# A nanobody against ribosomal protein uL29

The nanobody covered a mostly helical surface where lysines and arginines lay alongside leucines, isoleucine and alanine. That surface belonged to the target, large ribosomal subunit protein uL29 from the Parcubacteria group. All structures and binding outcomes here were computed, not measured.

Target sequence: MWIRIICIAMKIKELREKTENELKAALKENREKLRQMKFSLAANQLKNSREISKVKKNIAQILTLLQEKIPEGK

Starting nanobody: DVQLVESGGGLVQPGGSLRLSCAASESIDDGYIEAWYRQGPGEQRELVAVIIDDDFTHYADSVKGRFTISRDNAKNMVYLLMSNLRPEDTAVYYCNRDGEEPWGQGTQVTVSS

In silico complex, binder last:
Amino acid sequence: MWIRIICIAMKIKELREKTENELKAALKENREKLRQMKFSLAANQLKNSREISKVKKNIAQILTLLQEKIPEGK
Amino acid sequence: DVQLVESGGGLVQPGGSLRLSCAASESIDDGYIEAWYRQGPGEQRELVAVIIDDDFTHYADSVKGRFTISRDNAKNMVYLLMSNLRPEDTAVYYCNRDGEEPWGQGTQVTVSS
């Protein structure tokens, strides 16, 4: 049975509109999704490594934007 | 909690190179996302580079082509190789896992002639 995990690429514009708390929640979701996909890959139930790469891109974008939302530590 | 300690900063001339190191206090078992950040004087902290699973890297546009993030899992080390350094790269550099607190003390990089 093929397990299809569809990763919806997050648009940068939509991410910029999120609050700090919403970005933290999205980060947590994407980290969990990555963990599940890697588990499925190890079980030979995930063949599309492109979906893993999309989740990694989401994580990188979220990490970038979180720094923009965090108040400056001057 | 795994503690991450930055080192390798210093004073360097424009055009120079440095390699920053990030040592983990314990084995990296679940840390698949490691990143370098920097904070210049009076500026917000920004993501510089991220590495995920040794096969995905992402760089800020300001450092793309000049900086390289890498990982040595046998040594529990993450590196940032910085080449062709510019005065605007002057900052305290931090390594961090997943962008979460606590942040370390960082390592100062100063690029000045």
């Amino acid at each position: 049975m093929w397990i299809r995990i569809i990763c919806i690429a997050m648009k940068i514009k939509e991410l910029r509109e999120k609050t700090e708390n919403e970005l933290k929640a999205a980060l947590k979701e994407n980290r969990e999704k990555l963990r599940q996909m890697k588990f499925s890959l190890a079980a030979n139930q995930l063949k599309n490594s492109r979906e893993i790469s999309k989740v990694k891109k989401n994580i990188a974008q979220i990490l970038t934007l979180l720094q923009e939302k965090i108040p400056e530590g001057k | 909690d795994v503690q991450l300690v930055e080192s390798g900063g210093g004073l360097v001339q424009p055009g120079g190179s440095l390699r920053l190191s990030c040592a983990a206090s314990e084995s990296i078992d679940d840390g698949y996302i490691e990143a370098w950040y920097r904070q210049g004087p009076g500026e917000q902290r920004e993501l510089v580079a991220v590495i995920i699973d040794d096969d995905f890297t992402h760089y800020a546009d300001s450092v793309k082509g000049r900086f390289t993030i890498s990982r040595d899992n046998a040594k529990n080390m993450v590196y940032l190789l910085m080449s062709n350094l510019r005065p605007e790269d002057t900052a305290v550099y931090y390594c961090n896992r997943d962008g979460e607190e606590p942040w370390g003390q960082g390592t100062q990089v100063t690029v000045s002639s």

Numbering is sequential along each chain, not by antibody convention. Mutations were always in the binder, and each round began from the best design so far, the working design.

## The binding loops and the target's basic side chains

Round 1 changed isoleucine 52 to tryptophan and aspartate 55 to glutamate in CDR2. Ile52 had rested against target Lys56 and Ile59, while Asp55 formed a salt bridge with that lysine. Versus the working design, the variant was predicted to bind far worse. It could not be placed reliably, so no contacts explained the loss.

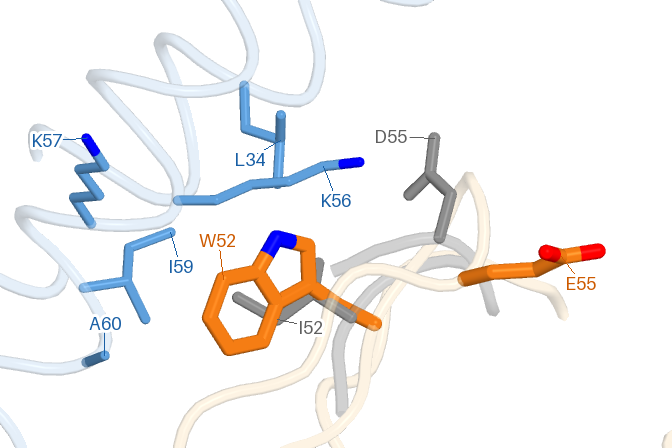
Isoleucine 52 to tryptophan and aspartate 55 to glutamate, overlaid on the earlier pose near target Lys56 and Ile59, with old side chains gray, new ones orange and target residues blue. Only one of the repeated predictions is pictured each time, with dashes for its possible hydrogen bonds; some don't hold up in repeat predictions, and the text doesn't count them.

Round 2 changed isoleucine 33 to leucine in CDR1 and glutamate 100 to arginine in CDR3. Ile33 had touched target Arg31 and Ile59, and Glu100 had paired with Arg31. Under these mutations, the modelled interface became neither clearly stronger nor weaker, and neither was kept. Leu33 shifted to target Leu63, and Arg100 approached the like-charged target Lys24. A new backbone hydrogen bond from binder Gly99 to target Gln67 may have offset the repulsion.

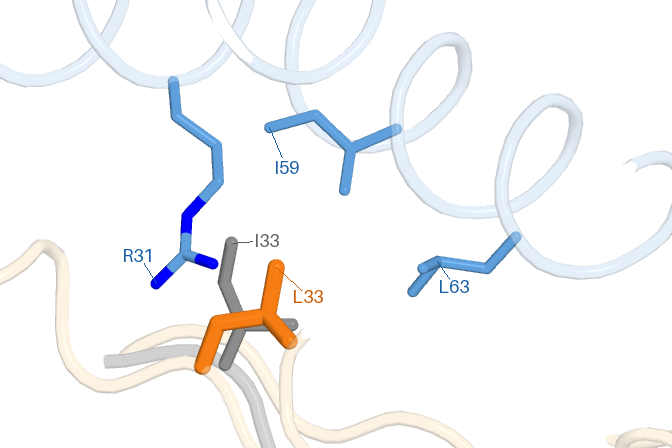
Isoleucine 33 to leucine, with target Arg31, Ile59 and Leu63.

Round 3 changed glutamate 100 to leucine and glutamate 101 to glycine. Only Glu100 had a steady partner, target Arg31. The change helped predicted binding, and both mutations entered the working design. Leu100 lay against target Lys24 and Leu66, suggesting that this site suited a hydrocarbon side chain. Binder Asp30 replaced Asp98 in pairing with target Arg31, though binder Arg97 also neared that positive charge, and the Gly99 backbone bonded to target Gln67.

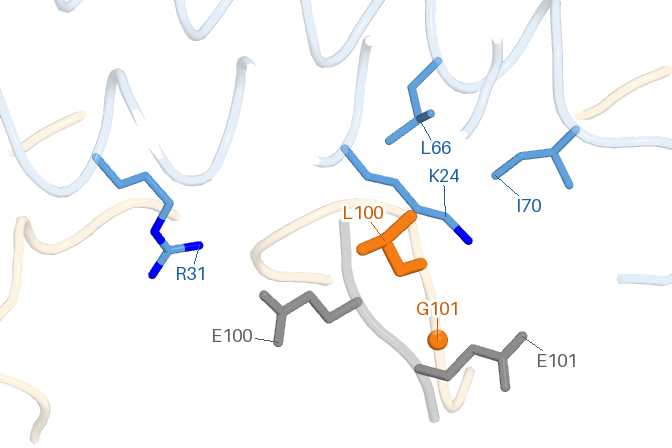
Glutamate 100 to leucine and glutamate 101 to glycine, with target Lys24, Arg31 and Leu66.

Round 4 concerned tyrosine 32 to histidine and isoleucine 52 to phenylalanine. Tyr32 had grazed target Lys38, and Ile52 had met Lys56 and Ile59. The pair badly hurt predicted binding. Phe52 kept both partners and reached target Leu34, but binder Asp30 and Asp53 each lost a salt bridge while Asp54 and Asp98 gained one. The larger ring may have displaced the loops.

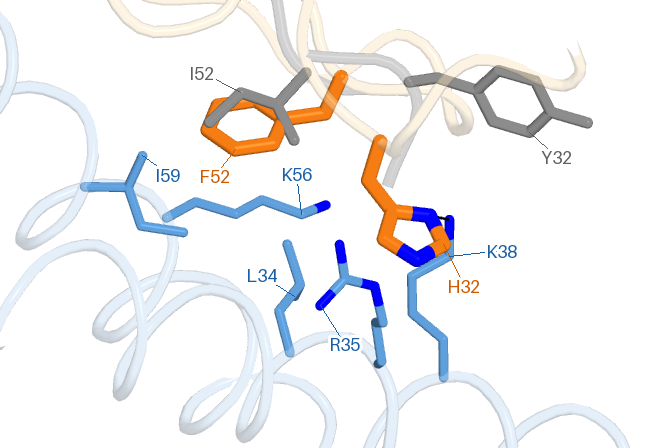
Isoleucine 52 to phenylalanine and tyrosine 32 to histidine, with target Leu34, Lys38, Lys56 and Ile59.

Round 5 changed isoleucine 33 to aspartate and glycine 99 to histidine. Ile33 had leaned on target Arg31 and Ile59, and the Gly99 backbone had bonded to Gln67. Against the working design, computed binding was far worse. Both new side chains made polar contacts with target Arg31, and His99 touched Leu63. These perhaps could not repay the lost packing on Ile59 and Asp30's broken salt bridge.

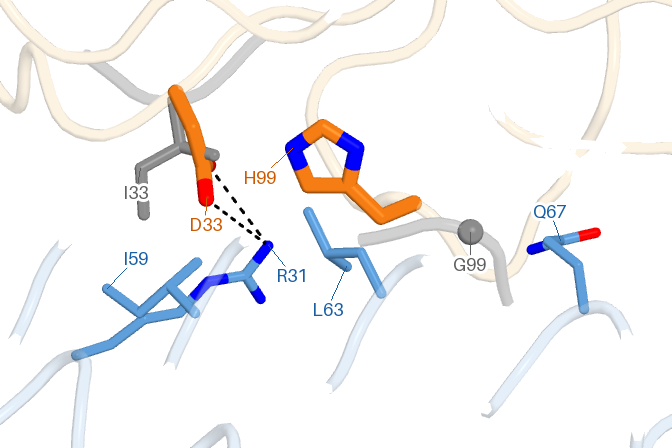
Glycine 99 to histidine and isoleucine 33 to aspartate, with target Arg31, Ile59, Leu63 and Gln67.

## CDR2 around target Lys56 and Ala60

Round 6 changed aspartate 55 to glutamate and phenylalanine 56 to tryptophan. Asp55 had paired with target Lys56, and Phe56 had covered Lys56, Lys57 and Ala60. With these mutations, the predicted interface became weaker. Trp56 covered the same residues, but Glu55 had no steady partner and binder Val50 left Ala60. The salt bridge seemed to depend on length as well as charge.

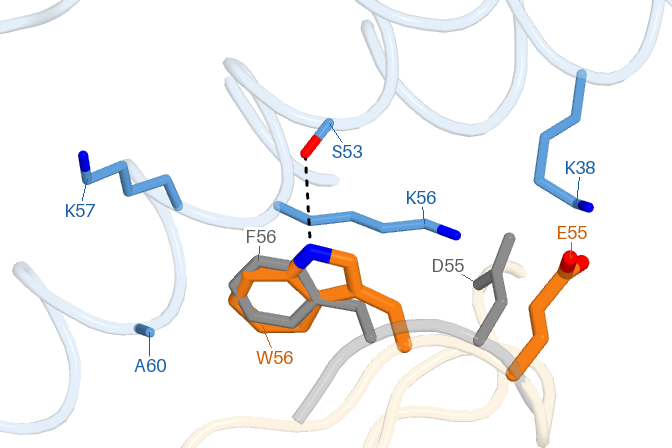
Phenylalanine 56 to tryptophan and aspartate 55 to glutamate, with target Lys56, Lys57 and Ala60.

Round 7 changed isoleucine 52 to serine, aspartate 55 to asparagine and phenylalanine 56 to tryptophan. All three had contacted target Lys56. The combination greatly hurt modelled binding. Ser52 hydrogen-bonded to that lysine but lost Ile59, Asn55 made no lasting contact, and Trp56 kept the old partners. Losing both nonpolar packing and a charge pair probably outweighed the new bond.

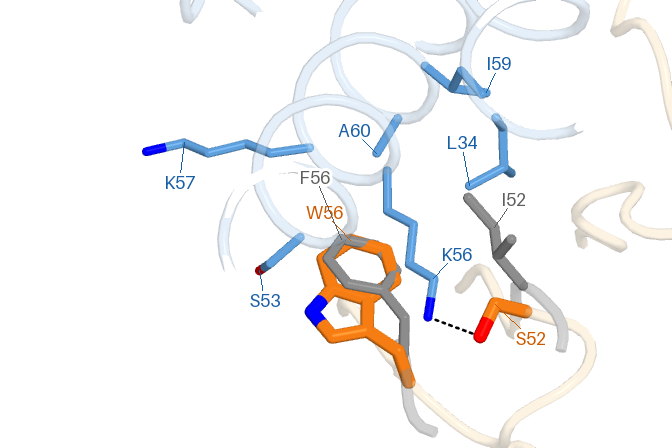
Phenylalanine 56 to tryptophan and isoleucine 52 to serine, with target Lys56, Lys57, Ile59 and Ala60.

Round 8 brought aspartate 55 to phenylalanine and leucine 100 to phenylalanine. Asp55 had bridged to target Lys56, and Leu100 had touched Lys24 and Leu66. Predicted binding suffered severely. Phe100 retained its neighbours whereas Phe55 held none, making the missing salt bridge the likelier cause.

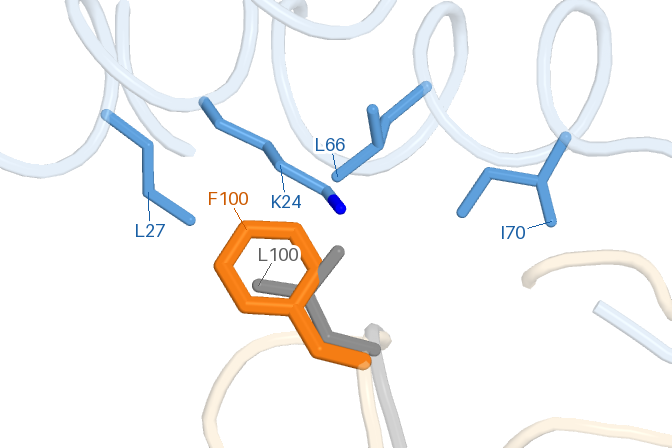
Leucine 100 to phenylalanine, with target Lys24, Leu27, Leu66 and Ile70.

Round 9 changed glycine 31 to alanine and phenylalanine 56 to proline. Gly31 had brushed target Lys38, and Phe56 had spanned Lys56, Lys57 and Ala60. The variant was expected to bind far worse than the working design. Ala31 still only brushed Lys38, and Pro56 lost steady contact. Proline removed a broad packing surface and may also have distorted CDR2.

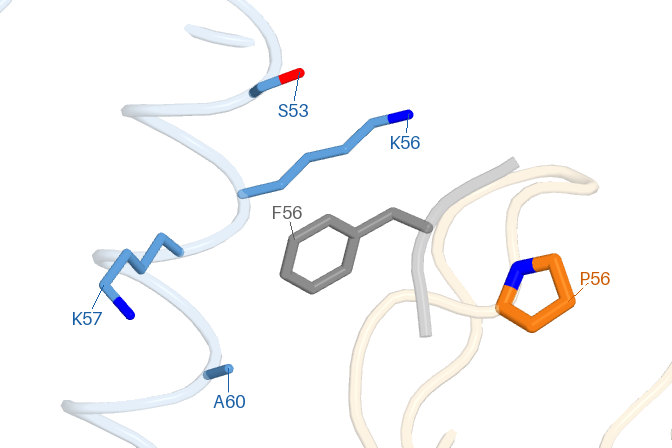
Phenylalanine 56 to proline, with target Lys56, Lys57 and Ala60.

Round 10 changed valine 50 to alanine, aspartate 55 to arginine and leucine 100 to phenylalanine. Val50 had touched target Ala60, Asp55 had paired with Lys56, and Leu100 had met Lys24 and Leu66. The computed interface became far weaker. No dependable pose emerged, so repulsion between Arg55 and target Lys56 remained a guess.

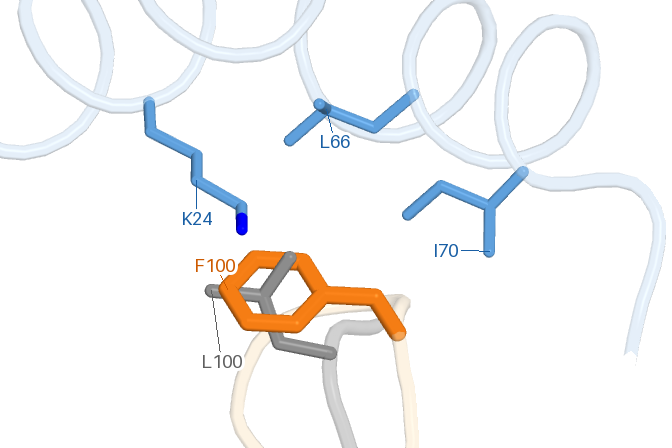
Leucine 100 to phenylalanine, with target Lys24, Leu66 and Ile70.

## The stretch from target Arg31 to Lys38

Round 11 changed glycine 31 to leucine and histidine 58 to tyrosine. Gly31 had skimmed target Lys38, and His58 had rested on Ala60. The change helped predicted binding, and both mutations were carried forward. Leu31 nestled against target Arg31, Leu34 and Arg35, while Tyr58 added Gln61. Binder Asp29 now paired with target Arg31, and Asp30 moved to Arg35. Leucine plausibly suited Leu34 and the arginines' hydrocarbon stems, though its share was not isolated.

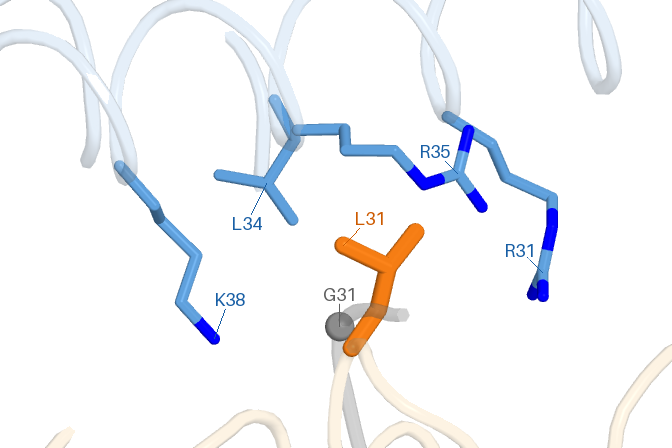
Glycine 31 to leucine, with target Arg31, Leu34, Arg35 and Lys38.

Round 12 concerned aspartate 53 to glycine and aspartate 98 to isoleucine. Asp53 had bridged target Lys38 and Lys56, while Asp98 had grazed Leu27, Leu63 and Leu66. Together they hurt modelled binding. Gly53 lost both salt bridges, and Ile98 made only glancing contacts, probably too little to compensate.

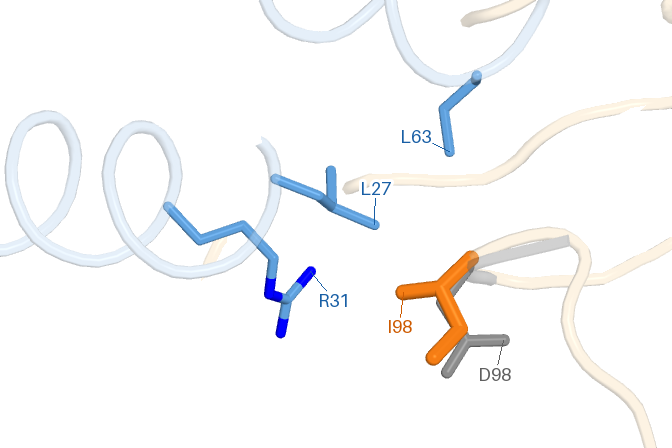
Aspartate 98 to isoleucine, with target Leu27, Arg31 and Leu63.

Round 13 changed aspartate 30 to asparagine, tyrosine 32 to arginine and tyrosine 58 to phenylalanine. Asp30 had paired with target Arg35, Tyr32 had brushed Lys38, and Tyr58 had touched Ala60 and Gln61. Versus the working design, predicted binding was better, and all three were kept. Binder Asn30 and Leu31 made backbone hydrogen bonds to target Lys38, and Asp29 picked up Arg35. Arg32 had no steady partner and Phe58 kept only Ala60, so a better-seated CDR1 was a plausible explanation.

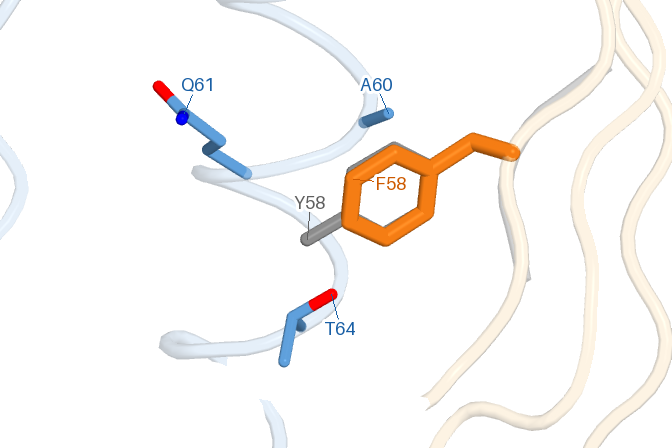
Tyrosine 58 to phenylalanine, with target Ala60, Gln61 and Thr64.

## CDR2 and its neighbouring loops

Round 14 changed isoleucine 52 to leucine and aspartate 55 to glycine. Both had contacted target Lys56, and Ile52 also Ile59. Under these mutations, the predicted interface became much weaker. The pose was too uncertain to show whether altered branching or the missing charge mattered more.

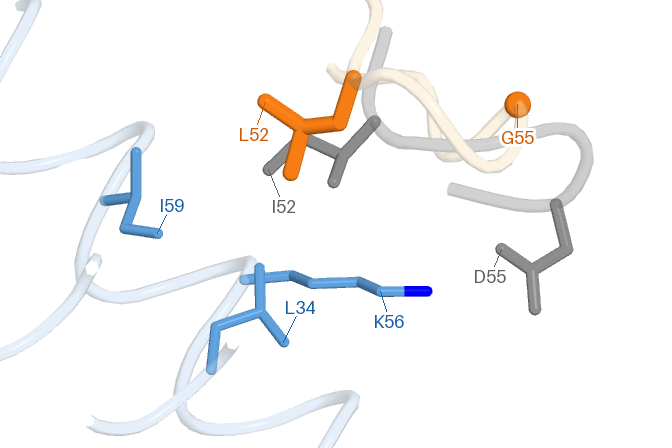
Isoleucine 52 to leucine and aspartate 55 to glycine, with target Leu34, Lys56 and Ile59.

Round 15 changed phenylalanine 56 to aspartate and arginine 97 to glutamine. Phe56 had covered target Lys56, Lys57 and Ala60, and Arg97 had scarcely reached Arg31. The change hurt computed binding. Asp56 paired with target Lys56 as Asp55 let go, apparently sacrificing packing for no extra salt bridge. Gln97 gained a backbone bond to target Arg31, but CDR1 lost its bonds to Lys38.

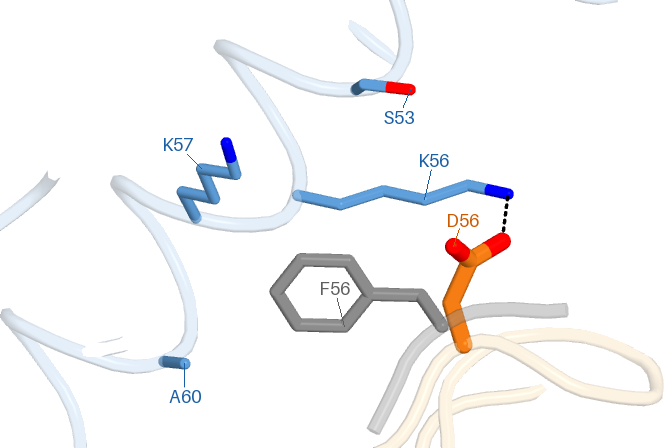
Phenylalanine 56 to aspartate, with target Lys56, Lys57 and Ala60.

Round 16 brought asparagine 30 to serine and phenylalanine 56 to leucine. Asn30 had bonded to target Lys38, and Phe56 had lain across Lys56, Lys57 and Ala60. Predicted binding suffered. Ser30 disengaged, Leu56 missed Ala60, and binder Asp29 lost target Arg31. Leucine may have been too small to replace the ring.

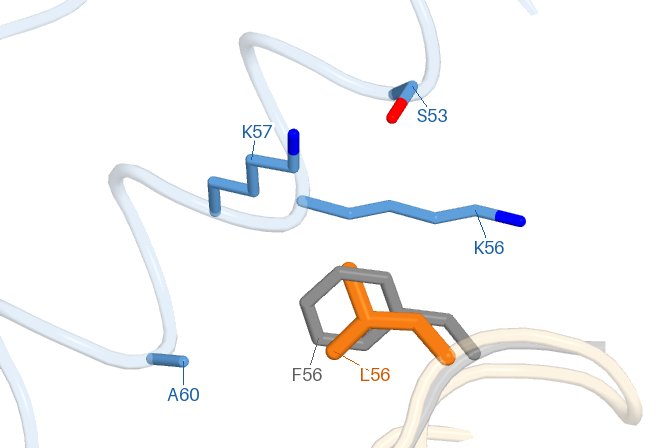
Phenylalanine 56 to leucine, with target Lys56, Lys57 and Ala60.

Round 17 changed isoleucine 52 to leucine and aspartate 98 to tyrosine. Ile52 had pressed on target Lys56 and Ile59, while Asp98 had skimmed Leu27, Arg31, Leu63 and Leu66. Compared with the working design, modelled binding was far worse. Without a trustworthy pose, the cause stayed unresolved.

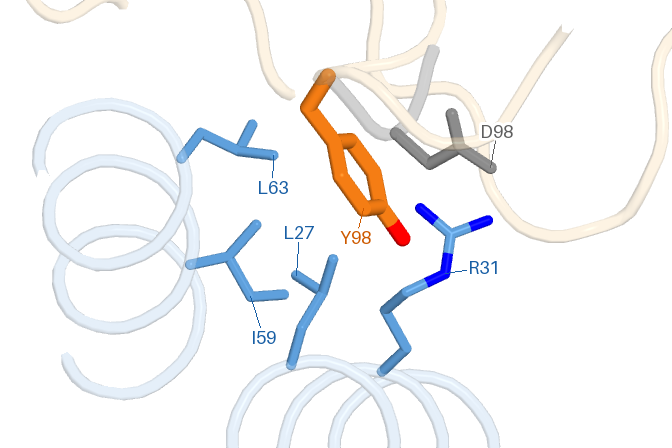
Aspartate 98 to tyrosine, overlaid on the earlier pose near target Leu27, Arg31, Ile59 and Leu63.

## The whole interface

The best design came from round 13 and included the mutations of rounds 3 and 11. It was predicted to bind far better than the start, with a confidently modelled interface.

Final nanobody: DVQLVESGGGLVQPGGSLRLSCAASESIDNLRIEAWYRQGPGEQRELVAVIIDDDFTFYADSVKGRFTISRDNAKNMVYLLMSNLRPEDTAVYYCNRDGLGPWGQGTQVTVSS

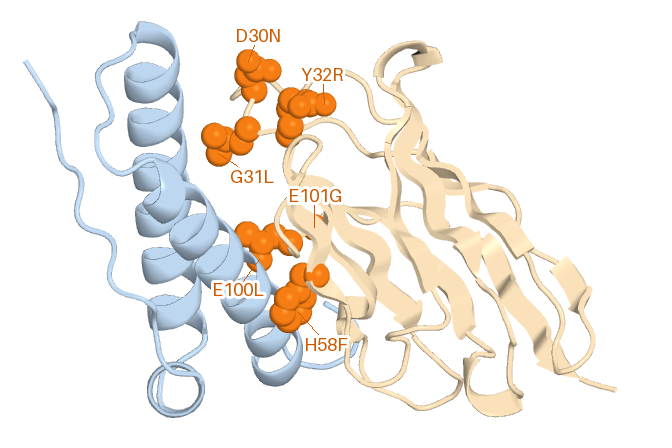
The final complex, with the target pale blue, the binder pale orange and side chains that differ from the start as orange spheres.

The predictions favored nonpolar packing bordered by acidic side chains. Binder Leu31 covered target Leu34 and the flanking arginines, Leu100 met target Lys24 and Leu66, and Val50 and Phe58 sat on target Ala60. Binder Asp29, Asp53 and Asp55 answered the target's positive charges, while backbone hydrogen bonds held target Lys38 and Gln67. Framework residues Tyr37, Gln44, Leu47 and Trp103 covered the target from Leu63 to Ile70.

The predictions also favored keeping isoleucine at binder position 52, the short acid at 55 and phenylalanine at 56. Every variant altering one of these fared worse, even with conservative substitutions, although none was changed alone. They argued against removing CDR2's acids or trading established nonpolar packing for new polar contacts.